The starting design was an antibody Fv with no reliably predicted seat on its target, holo-[acyl-carrier-protein] synthase. All structures and outcomes here were computed, and none has been tested by experiment.

Target sequence: MITGIGIDITELDRVEKHVDDDVFIRRVLTPEERECFSSLSRKRKVEFLAGRFSAKEAYAKARGTGIGADVSFQDVTVLNDPEGRPFLKKTDIQNERVHLSITHTDRSAAAFCVIESLSC

Starting design: VH: EVQLVQSGAEVKKPGSSVKVSCKASGGTDDVYSFSWVRQAPGQGLEWMGVIIHFLEKTNYAQKFQGRVTITADESTSTAYMELSSLRSEDTAVYYCARREFNYPYFDSWGQGTLVTVSS VL: NFMLTQPHSVSESPGKTVTISCTRSSGSIGKNGLQWYQQRPGSAPTTVIYENTKRPSGVPDRFSGSIDSSSNSASLTISGLKTEDEADYYCQSGEYASYIMVFGGGTKLTVL

Predicted complex (target, then binder):
């Protein structure tokens, strides 16, 4: 059963102002995400940072909590599987499946999150 | 430690506009958002709206939609609230409050700005 | 949209314990994080409880917060009441999907 949905859109030019700001990057990205981030070109860094920001916001919206209560930027890691599909890691996810999609244009990144309760 | 300093008290006529400023100092790179909250004399706290300042994303309480504009200047760590078409019931103390990353509460409040709307 | 309902006033003697309630009209209390603010006359509010039960640094442990899911309410409990605890207290939560922050109506605490 779907228990939550969330969507978020982030403008790339706003994120680009912060792509060299180590303090901001460390707040938004977890250590695992920063490993992926560090090897990217500047254009890909902006897309990655915006996409991860939007993904975490979309997830927090789907949870109904927003960033802060149960969902911090550091509690949530967004990675890609071998086929390049985004997935979300959080240590306290139980009996739920989180579906995530991330896309971008030349101006925006967007993320969509669906939370599905596993059977009862 | 973040300190929020607001602009001074204002006296306005009905039908005019007011713009209140809120400057953050100390720890300003921790700022996630600014909210504006008002309090009419003898009444409770009323949330007006929020800005996530580095993205310039805003949301306003339905009651103020169309009359309130919240902006921010990231370079000066300053948020602004403009309320238009003022009426006598807009007489209140206007507070700014900031939220840092990863915390869902207002960790710092400005001193308040009294706006008096009178003929 | 939801409302947070608080009693208009409560009173108690110094040294005693008082509990201030905050009831949510729809949706689960505490799911979005429930905050408590203290406001003394002529002053800006300050946070005494965040995320349902947590105290900011510098807030005495005689302030505690709790959630009761069965009544869909939150409580601020102040033990060992002092005259300086006389203030207005507001609960606050939000509906994150709409970026909306909601305050309760406020409770005047009188320490007699």
């Amino acid at each position: 059963m779907i228990t939550g949905i969330g969507i978020d859109i982030t403008e790339l030019d706003r994120v680009e102002k912060h792509v060299d700001d180590d303090v901001f990057i460390r707040r938004v990205l977890t250590p695992e995400e920063r490993e992926c981030f560090s090897s990217l070109s500047r254009k890909r860094k902006v897309e990655f940072l915006a996409g991860r920001f939007s993904a975490k916001e979309a997830y927090a919206k789907a949870r109904g909590t927003g960033i802060g209560a149960d969902v911090s930027f550091q509690d949530v890691t967004v990675l890609n599987d071998p086929e390049g599909r985004p997935f979300l890691k959080k240590t306290d996810i139980q009996n739920e499946r989180v579906h995530l999609s991330i896309t971008h244009t030349d101006r925006s990144a967007a993320a969509f999150c669906v939370i599905e309760s596993l059977s009862c | 430690e973040v300190q929020l300093v607001q602009s001074g008290a204002e006296v306005k006529k009905p039908g005019s506009s007011v713009k209140v400023s809120c400057k953050a100092s100390g720890g300003t790179d921790d700022v996630y958002s600014f909210s504006w909250v008002r309090q009419a004399p003898g009444q409770g706290l009323e949330w007006m709206g929020v800005i996530i300042h580095f993205l310039e994303k805003t949301n306003y309480a339905q009651k103020f939609q169309g009359r309130v504009t919240i902006t921010a200047d990231e370079s000066t760590s300053t948020a602004y609230m403009e309320l238009s078409s003022l009426r006598s019931e807009d007489t209140a103390v206007y507070y700014c409050a900031r939220r840092e990353f990863n915390y869902p509460y207002f960790d710092s409040w400005g001193q308040g700005t009294l706006v008096t709307v009178s003929s | 949209n939801f409302m947070l309902t608080q009693p208009h006033s409560v009173s108690e003697s110094p040294g005693k314990t008082v509990t201030i309630s905050c009831t949510r009209s729809s949706g689960s209390i505490g799911k979005n994080g429930l905050q408590w603010y203290q406001q003394r006359p002529g002053s800006a509010p300050t946070t005494v409880i965040y995320e349902n039960t947590k105290r900011p640094s510098g807030v005495p442990d005689r302030f505690s917060g709790s959630i009761d899911s069965s009544s869909n309410s939150a409580s601020l409990t102040i033990s060992g009441l002092k005259t300086e605890d006389e203030a207005d207290y507001y609960c606050q939560s939000g509906e994150y999907a709409s970026y909306i922050m909601v305050f309760g109506g406020g409770t005047k605490l009188t320490v007699l």

Residues are numbered sequentially along each chain. Antibody residues are always marked heavy or light, and all others belong to the target.

Round 1 put glutamate in place of heavy Asn102, in CDR-H3, whose contacts were still undefined. Under this mutation, the predicted interface became neither stronger nor weaker. The glutamate only grazed Gly68, apparently finding no partner for its charge. The starting design remained the parent, the best design so far.

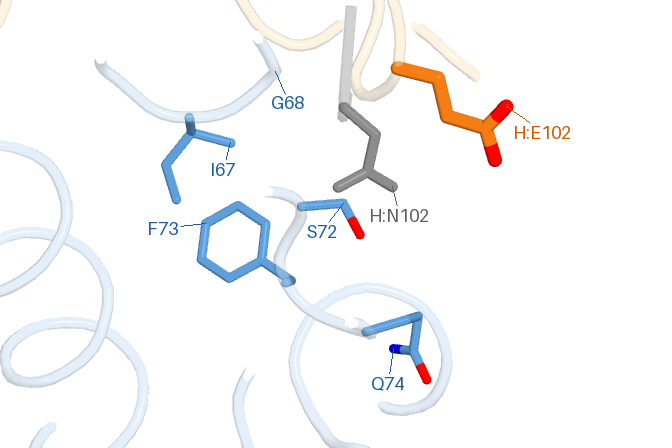
Glutamate (orange) in place of heavy Asn102 (gray), with target residues including Gly68 and Phe73 in blue. The close-ups each come from a single predicted structure, whose polar contacts are dashed; the text counts only contacts that most of the models share.

Round 2 put glycine in place of light Tyr96, in CDR-L3, also without defined contacts. Of parent and variant, the better predicted binder was the variant, which was carried forward. The glycine brushed Lys61 and Gly64. Removing the bulky ring may have let the loop settle against the target.

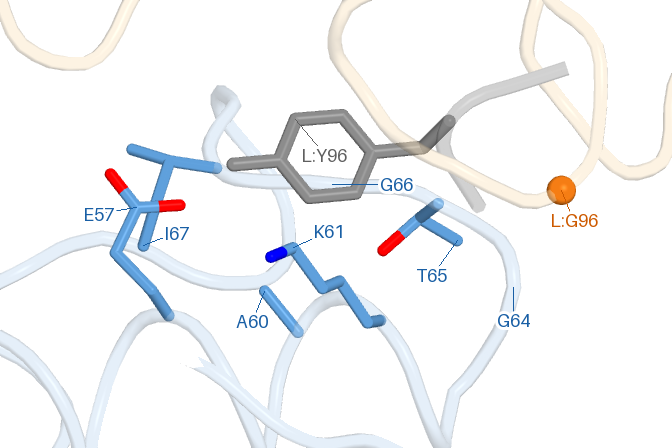
Glycine in place of light Tyr96, with target Lys61, Gly64 and Gly66.

Round 3 tried tyrosine in place of light Gly33, a CDR-L1 residue without lasting target contact. When it went in, predicted affinity fell sharply, and the parent was kept. No dependable binding arrangement remained, perhaps because the loop had no room for a ring.

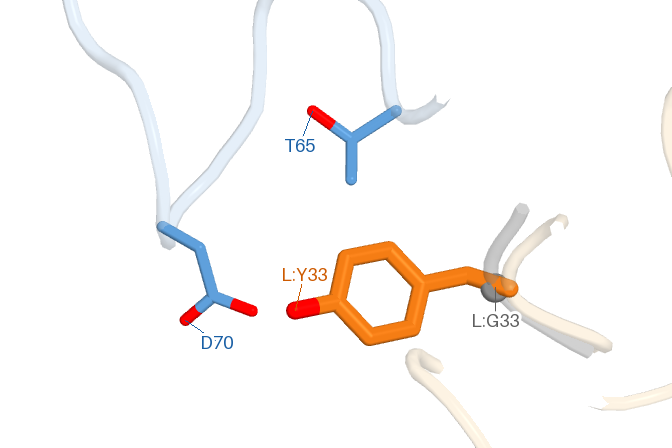
Tyrosine in place of light Gly33, overlaid on the parent's pose, with target Thr65 and Asp70.

Round 4 combined leucine in place of heavy Val31, in CDR-H1, with glutamate in place of heavy Tyr103, in CDR-H3. Neither old residue touched the target consistently. Afterward, the antibody was predicted to hold on far more loosely, and the pair was dropped. Its placement became uncertain, and the contacts did not explain why.

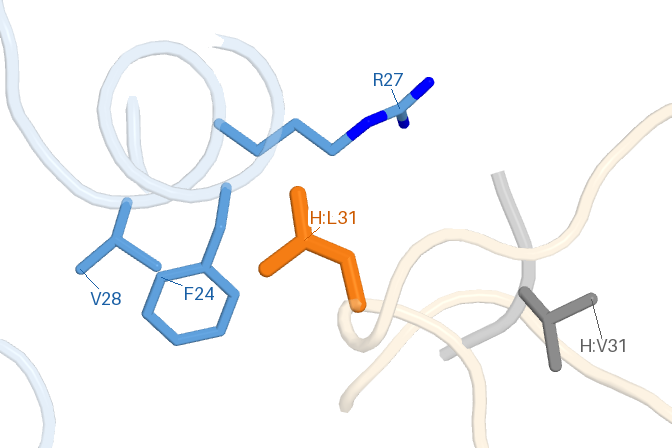
Leucine in place of heavy Val31, overlaid on the parent's pose, with target Phe24, Arg27 and Val28.

Round 5 put lysine in place of heavy Leu55, which lay in CDR-H2 against Arg14, Val15 and Phe53, and serine in place of heavy Phe101, which lay in CDR-H3 against Arg27 and Phe73. With both present, the modelled hold loosened greatly, and the parent stood. The variant found no clear seat. Polar side chains probably suited this largely hydrophobic surface poorly, though neither mutation was tested alone.

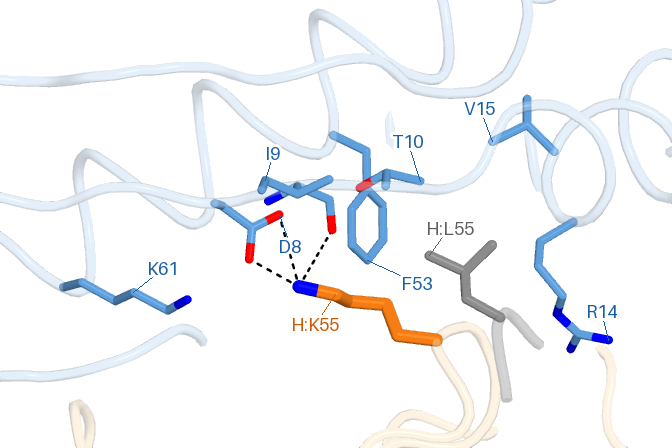
Lysine in place of heavy Leu55, with target Arg14, Val15 and Phe53.

Round 6 tried arginine in place of heavy Glu56, a CDR-H2 residue that rested against Arg14 and formed a salt bridge with it. The predicted interface became weaker, and the glutamate stayed. The variant could not be placed reliably, plausibly because reversing the charge turned attraction into repulsion.

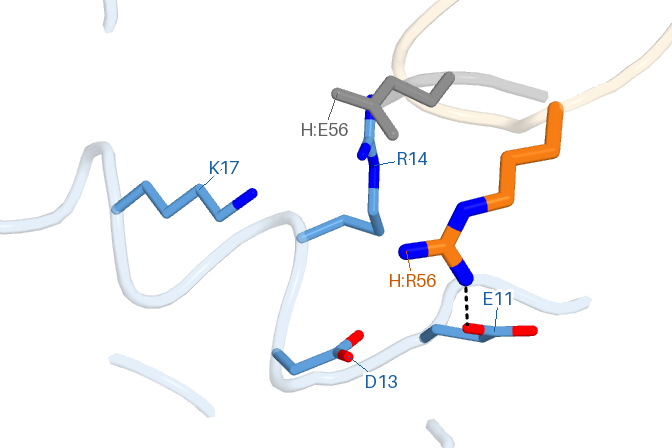
Arginine in place of heavy Glu56, with target Arg14 and Lys17.

Round 7 paired arginine in place of light Lys54, which grazed Ala69 from CDR-L2, with glutamate in place of light Gly96, which brushed Lys61 and Gly64. Of the two designs, the parent was the better predicted binder and was retained. The variant had no settled position. Renewed crowding at light position 96 would fit round 2, but the arginine could also have contributed.

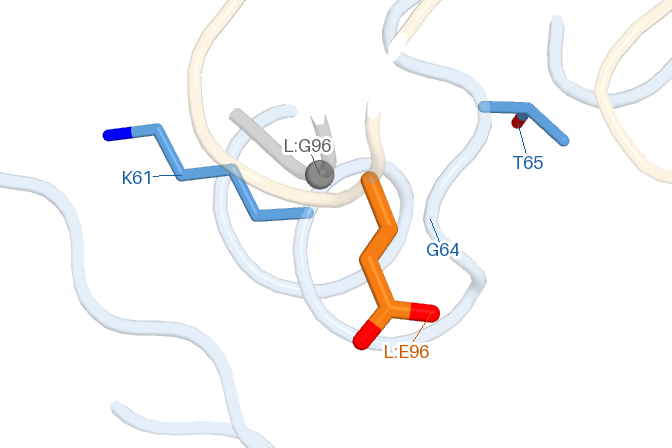
Glutamate in place of light Gly96, with target Lys61, Gly64 and Thr65.

Round 8 put isoleucine in place of light Tyr99, which hydrogen-bonded to Glu57 from CDR-L3. Computed affinity fell steeply, so the tyrosine was kept. The complex lost its defined arrangement, probably in part because an isoleucine side chain cannot donate a hydrogen bond.

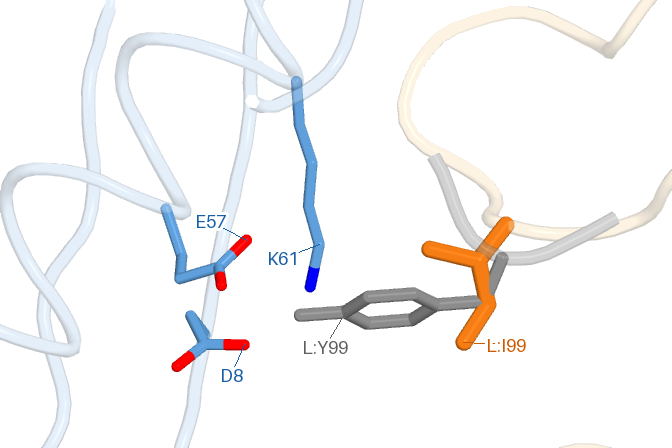
Isoleucine in place of light Tyr99, overlaid on the parent's pose, with target Asp8, Glu57 and Lys61.

Round 9 introduced histidine in place of heavy Tyr32, which hydrogen-bonded to Glu57 and leaned on Phe73, and arginine in place of heavy Pro104, which rested on Gly68. After these mutations, the antibody was expected to hold on much more loosely, and neither was kept. No trustworthy pose emerged. Histidine may have fallen short of Glu57, or arginine may have crowded the target's loop.

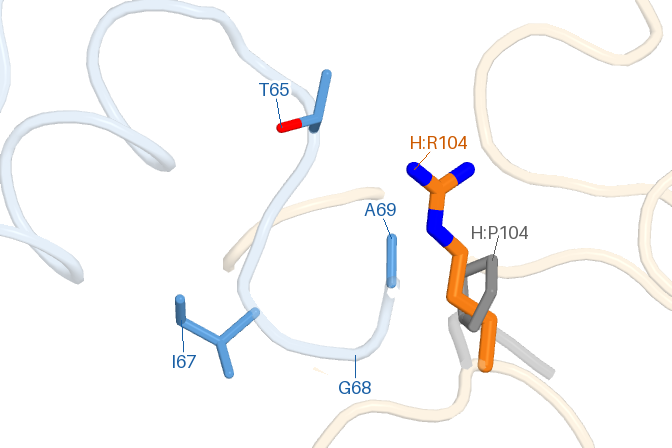
Arginine in place of heavy Pro104, with target Ile67, Gly68 and Ala69.

Round 10 put leucine in place of heavy Phe101, which contacted Arg27 and Phe73, and aspartate in place of light Ser98, which met Gly66 from CDR-L3. With both present, the predicted hold tightened, and the variant became the parent.

The leucine kept only the Phe73 contact, and the aspartate had no regular partner. The antibody also shifted, bringing heavy Val31 against Phe24 and Arg27, and heavy Lys57 near the like charge of Lys61. Heavy Tyr32 let go of Glu57 and Phe73, and heavy Phe54 lost a backbone hydrogen bond to His18. The gain may have come from this reseating, and neither mutation could be credited alone.

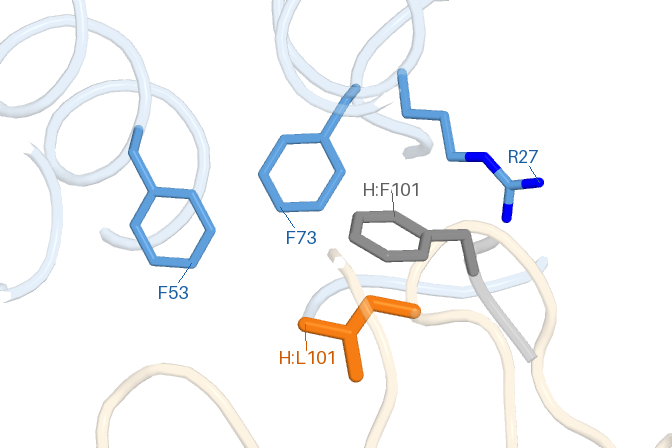
Leucine in place of heavy Phe101, with target Arg27, Phe53 and Phe73.

Round 11 combined phenylalanine in place of heavy Thr28, which skimmed Val23 and Arg27 from CDR-H1, with threonine in place of light Gly96, whose backbone now hydrogen-bonded to that of Gly66. The modelled interface became far weaker, and the parent stood. The variant had no convincing placement. Branched threonine may have disturbed the close backbone approach, although the phenylalanine's effect could not be separated.

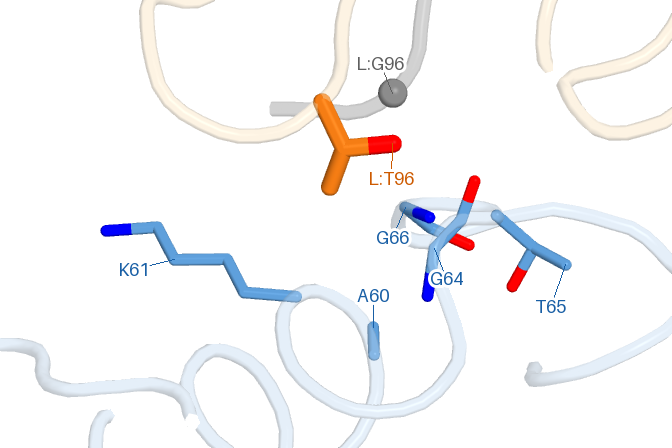
Threonine in place of light Gly96, with target Lys61, Gly64 and Gly66.

Round 12 put asparagine in place of heavy Glu100, which lay along Arg27 and salt-bridged it from CDR-H3, and serine in place of light Asn32, which met Thr65 from CDR-L1. The better predicted binder was the parent, so both were discarded. The serine kept the Thr65 contact and hydrogen-bonded to the Gly64 backbone, but the new asparagine scarcely reached Arg27. Losing the salt bridge probably outweighed the added bond.

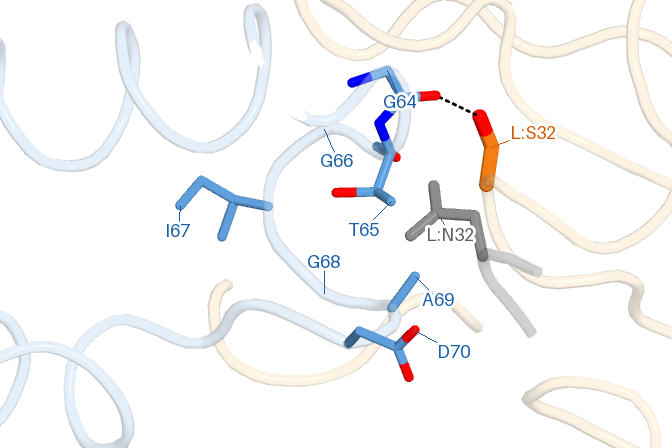
Serine in place of light Asn32, with target Gly64 and Thr65.

Round 13 tried arginine in place of heavy Lys57, a CDR-H2 residue near the positive Lys61. When it went in, predicted affinity rose, and the mutation was carried forward. Though still near Lys61, the arginine formed a salt bridge with Asp8 and a hydrogen bond to the Ile9 backbone. Its longer reach and broad guanidinium group likely engaged partners that lysine missed.

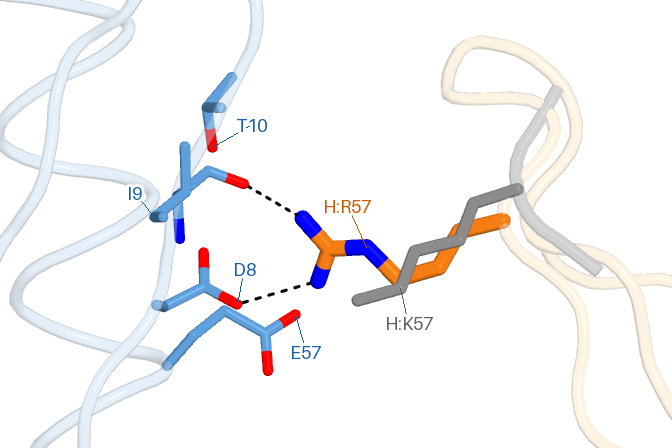
Arginine in place of heavy Lys57, with target Asp8 and Ile9.

Round 14 paired leucine in place of heavy Val31, then nestled against Phe24, Arg27 and Val28, with aspartate in place of heavy Glu100, the partner of Arg27. Afterward, the antibody was predicted to hold on more tightly, and both mutations joined the parent. The leucine kept those contacts and also reached Phe73, while the aspartate gave up packing but preserved the salt bridge. Fuller hydrophobic packing with the charge intact could explain their joint gain. The same leucine had fared badly in round 4, but with a different companion and before the antibody shifted.

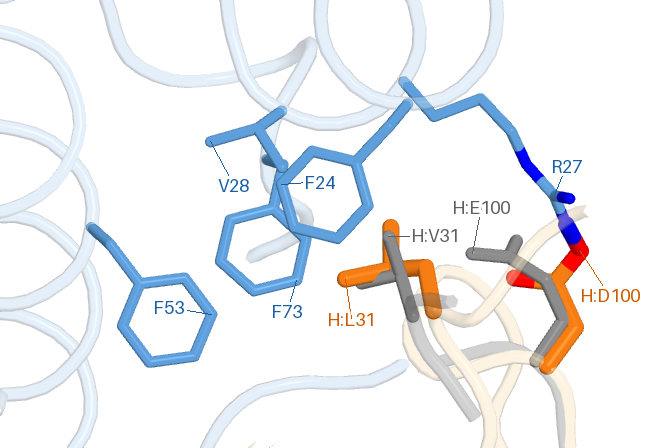
Leucine in place of heavy Val31 and aspartate in place of heavy Glu100, with target Phe24, Arg27, Val28 and Phe73.

Round 15 put tryptophan in place of light Tyr99, which hydrogen-bonded to Glu57 and pressed against it and Ile67. With tryptophan present, the computed hold loosened, and the tyrosine stayed. The new ring made the same contacts, but light Asp98 lost a salt bridge it had by then formed with Lys61. The larger ring may have displaced its neighbor.

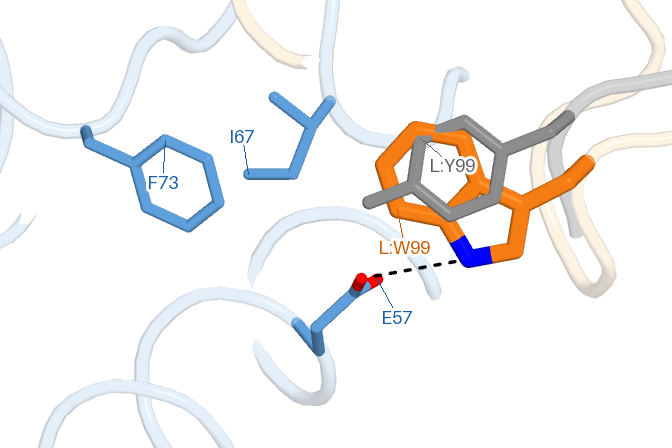
Tryptophan in place of light Tyr99, with target Glu57, Ile67 and Phe73.

Round 16 tried aspartate in place of light Ala97, which sat against Lys61 in CDR-L3. The predicted interface was about as strong as before, and the parent was retained. The aspartate only grazed Lys61. Light Lys31 and light Asn32 gained hydrogen bonds to the backbones of Arg63 and Gly64, respectively, while heavy Asn102 lost its packing against Phe73. These changes seemingly cancelled.

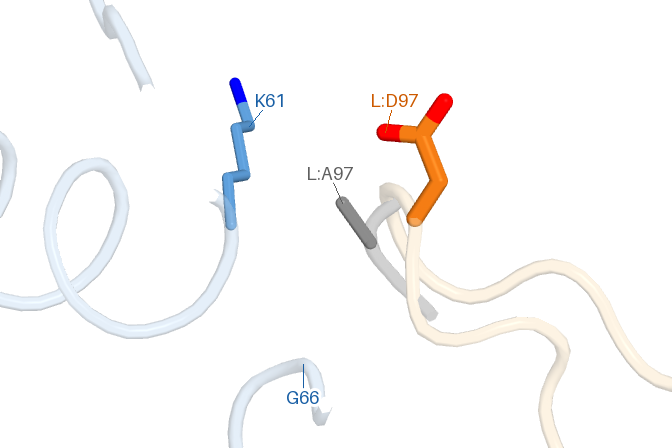
Aspartate in place of light Ala97, with target Lys61 and Gly66.

The best design overall was that of round 14, which had a confidently modelled interface and was predicted to bind far better than the start. It carried heavy Leu31, heavy Arg57, heavy Asp100, heavy Leu101, light Gly96 and light Asp98.

Final design: VH: EVQLVQSGAEVKKPGSSVKVSCKASGGTDDLYSFSWVRQAPGQGLEWMGVIIHFLERTNYAQKFQGRVTITADESTSTAYMELSSLRSEDTAVYYCARRDLNYPYFDSWGQGTLVTVSS VL: NFMLTQPHSVSESPGKTVTISCTRSSGSIGKNGLQWYQQRPGSAPTTVIYENTKRPSGVPDRFSGSIDSSSNSASLTISGLKTEDEADYYCQSGEGADYIMVFGGGTKLTVL

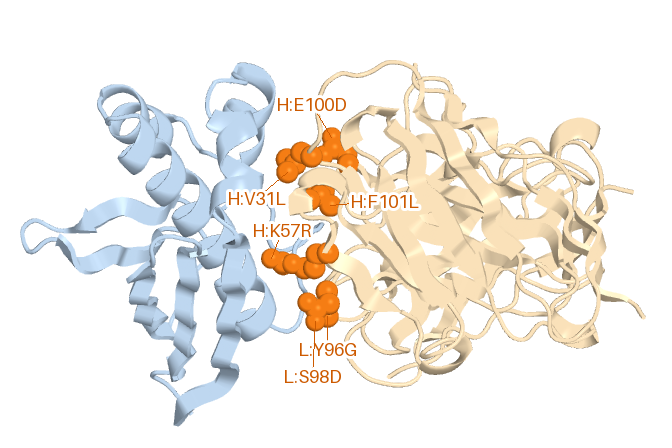
The whole final complex, with the target pale blue, the antibody pale orange and side chains that differ from the start as orange spheres.

Against this target, the predictions favored hydrophobic packing supported by complementary charges. Heavy Leu31, heavy Phe54 and heavy Leu55 together covered Phe24, Val28, Phe53 and Phe73. Acidic side chains met the basic residues of the target's helices: heavy Glu56 paired with Arg14, heavy Glu74 with Lys17, heavy Asp29 and heavy Asp100 with Arg27, and light Asp98 with Lys61. Arginine was preferred to lysine at heavy position 57, facing Asp8, and tyrosine to isoleucine or tryptophan at light position 99, facing Glu57. Along the target's glycine-rich loop, the favored design used compact residues, light Gly96 and heavy Pro104.

The predictions argued against a positive charge opposite Arg14 and bulk at light positions 33 and 96. Less certainly, since those mutations came in pairs, they also disfavored polar replacements at heavy positions 55 and 101, loss of the charge at heavy position 100, and arginine at heavy position 104.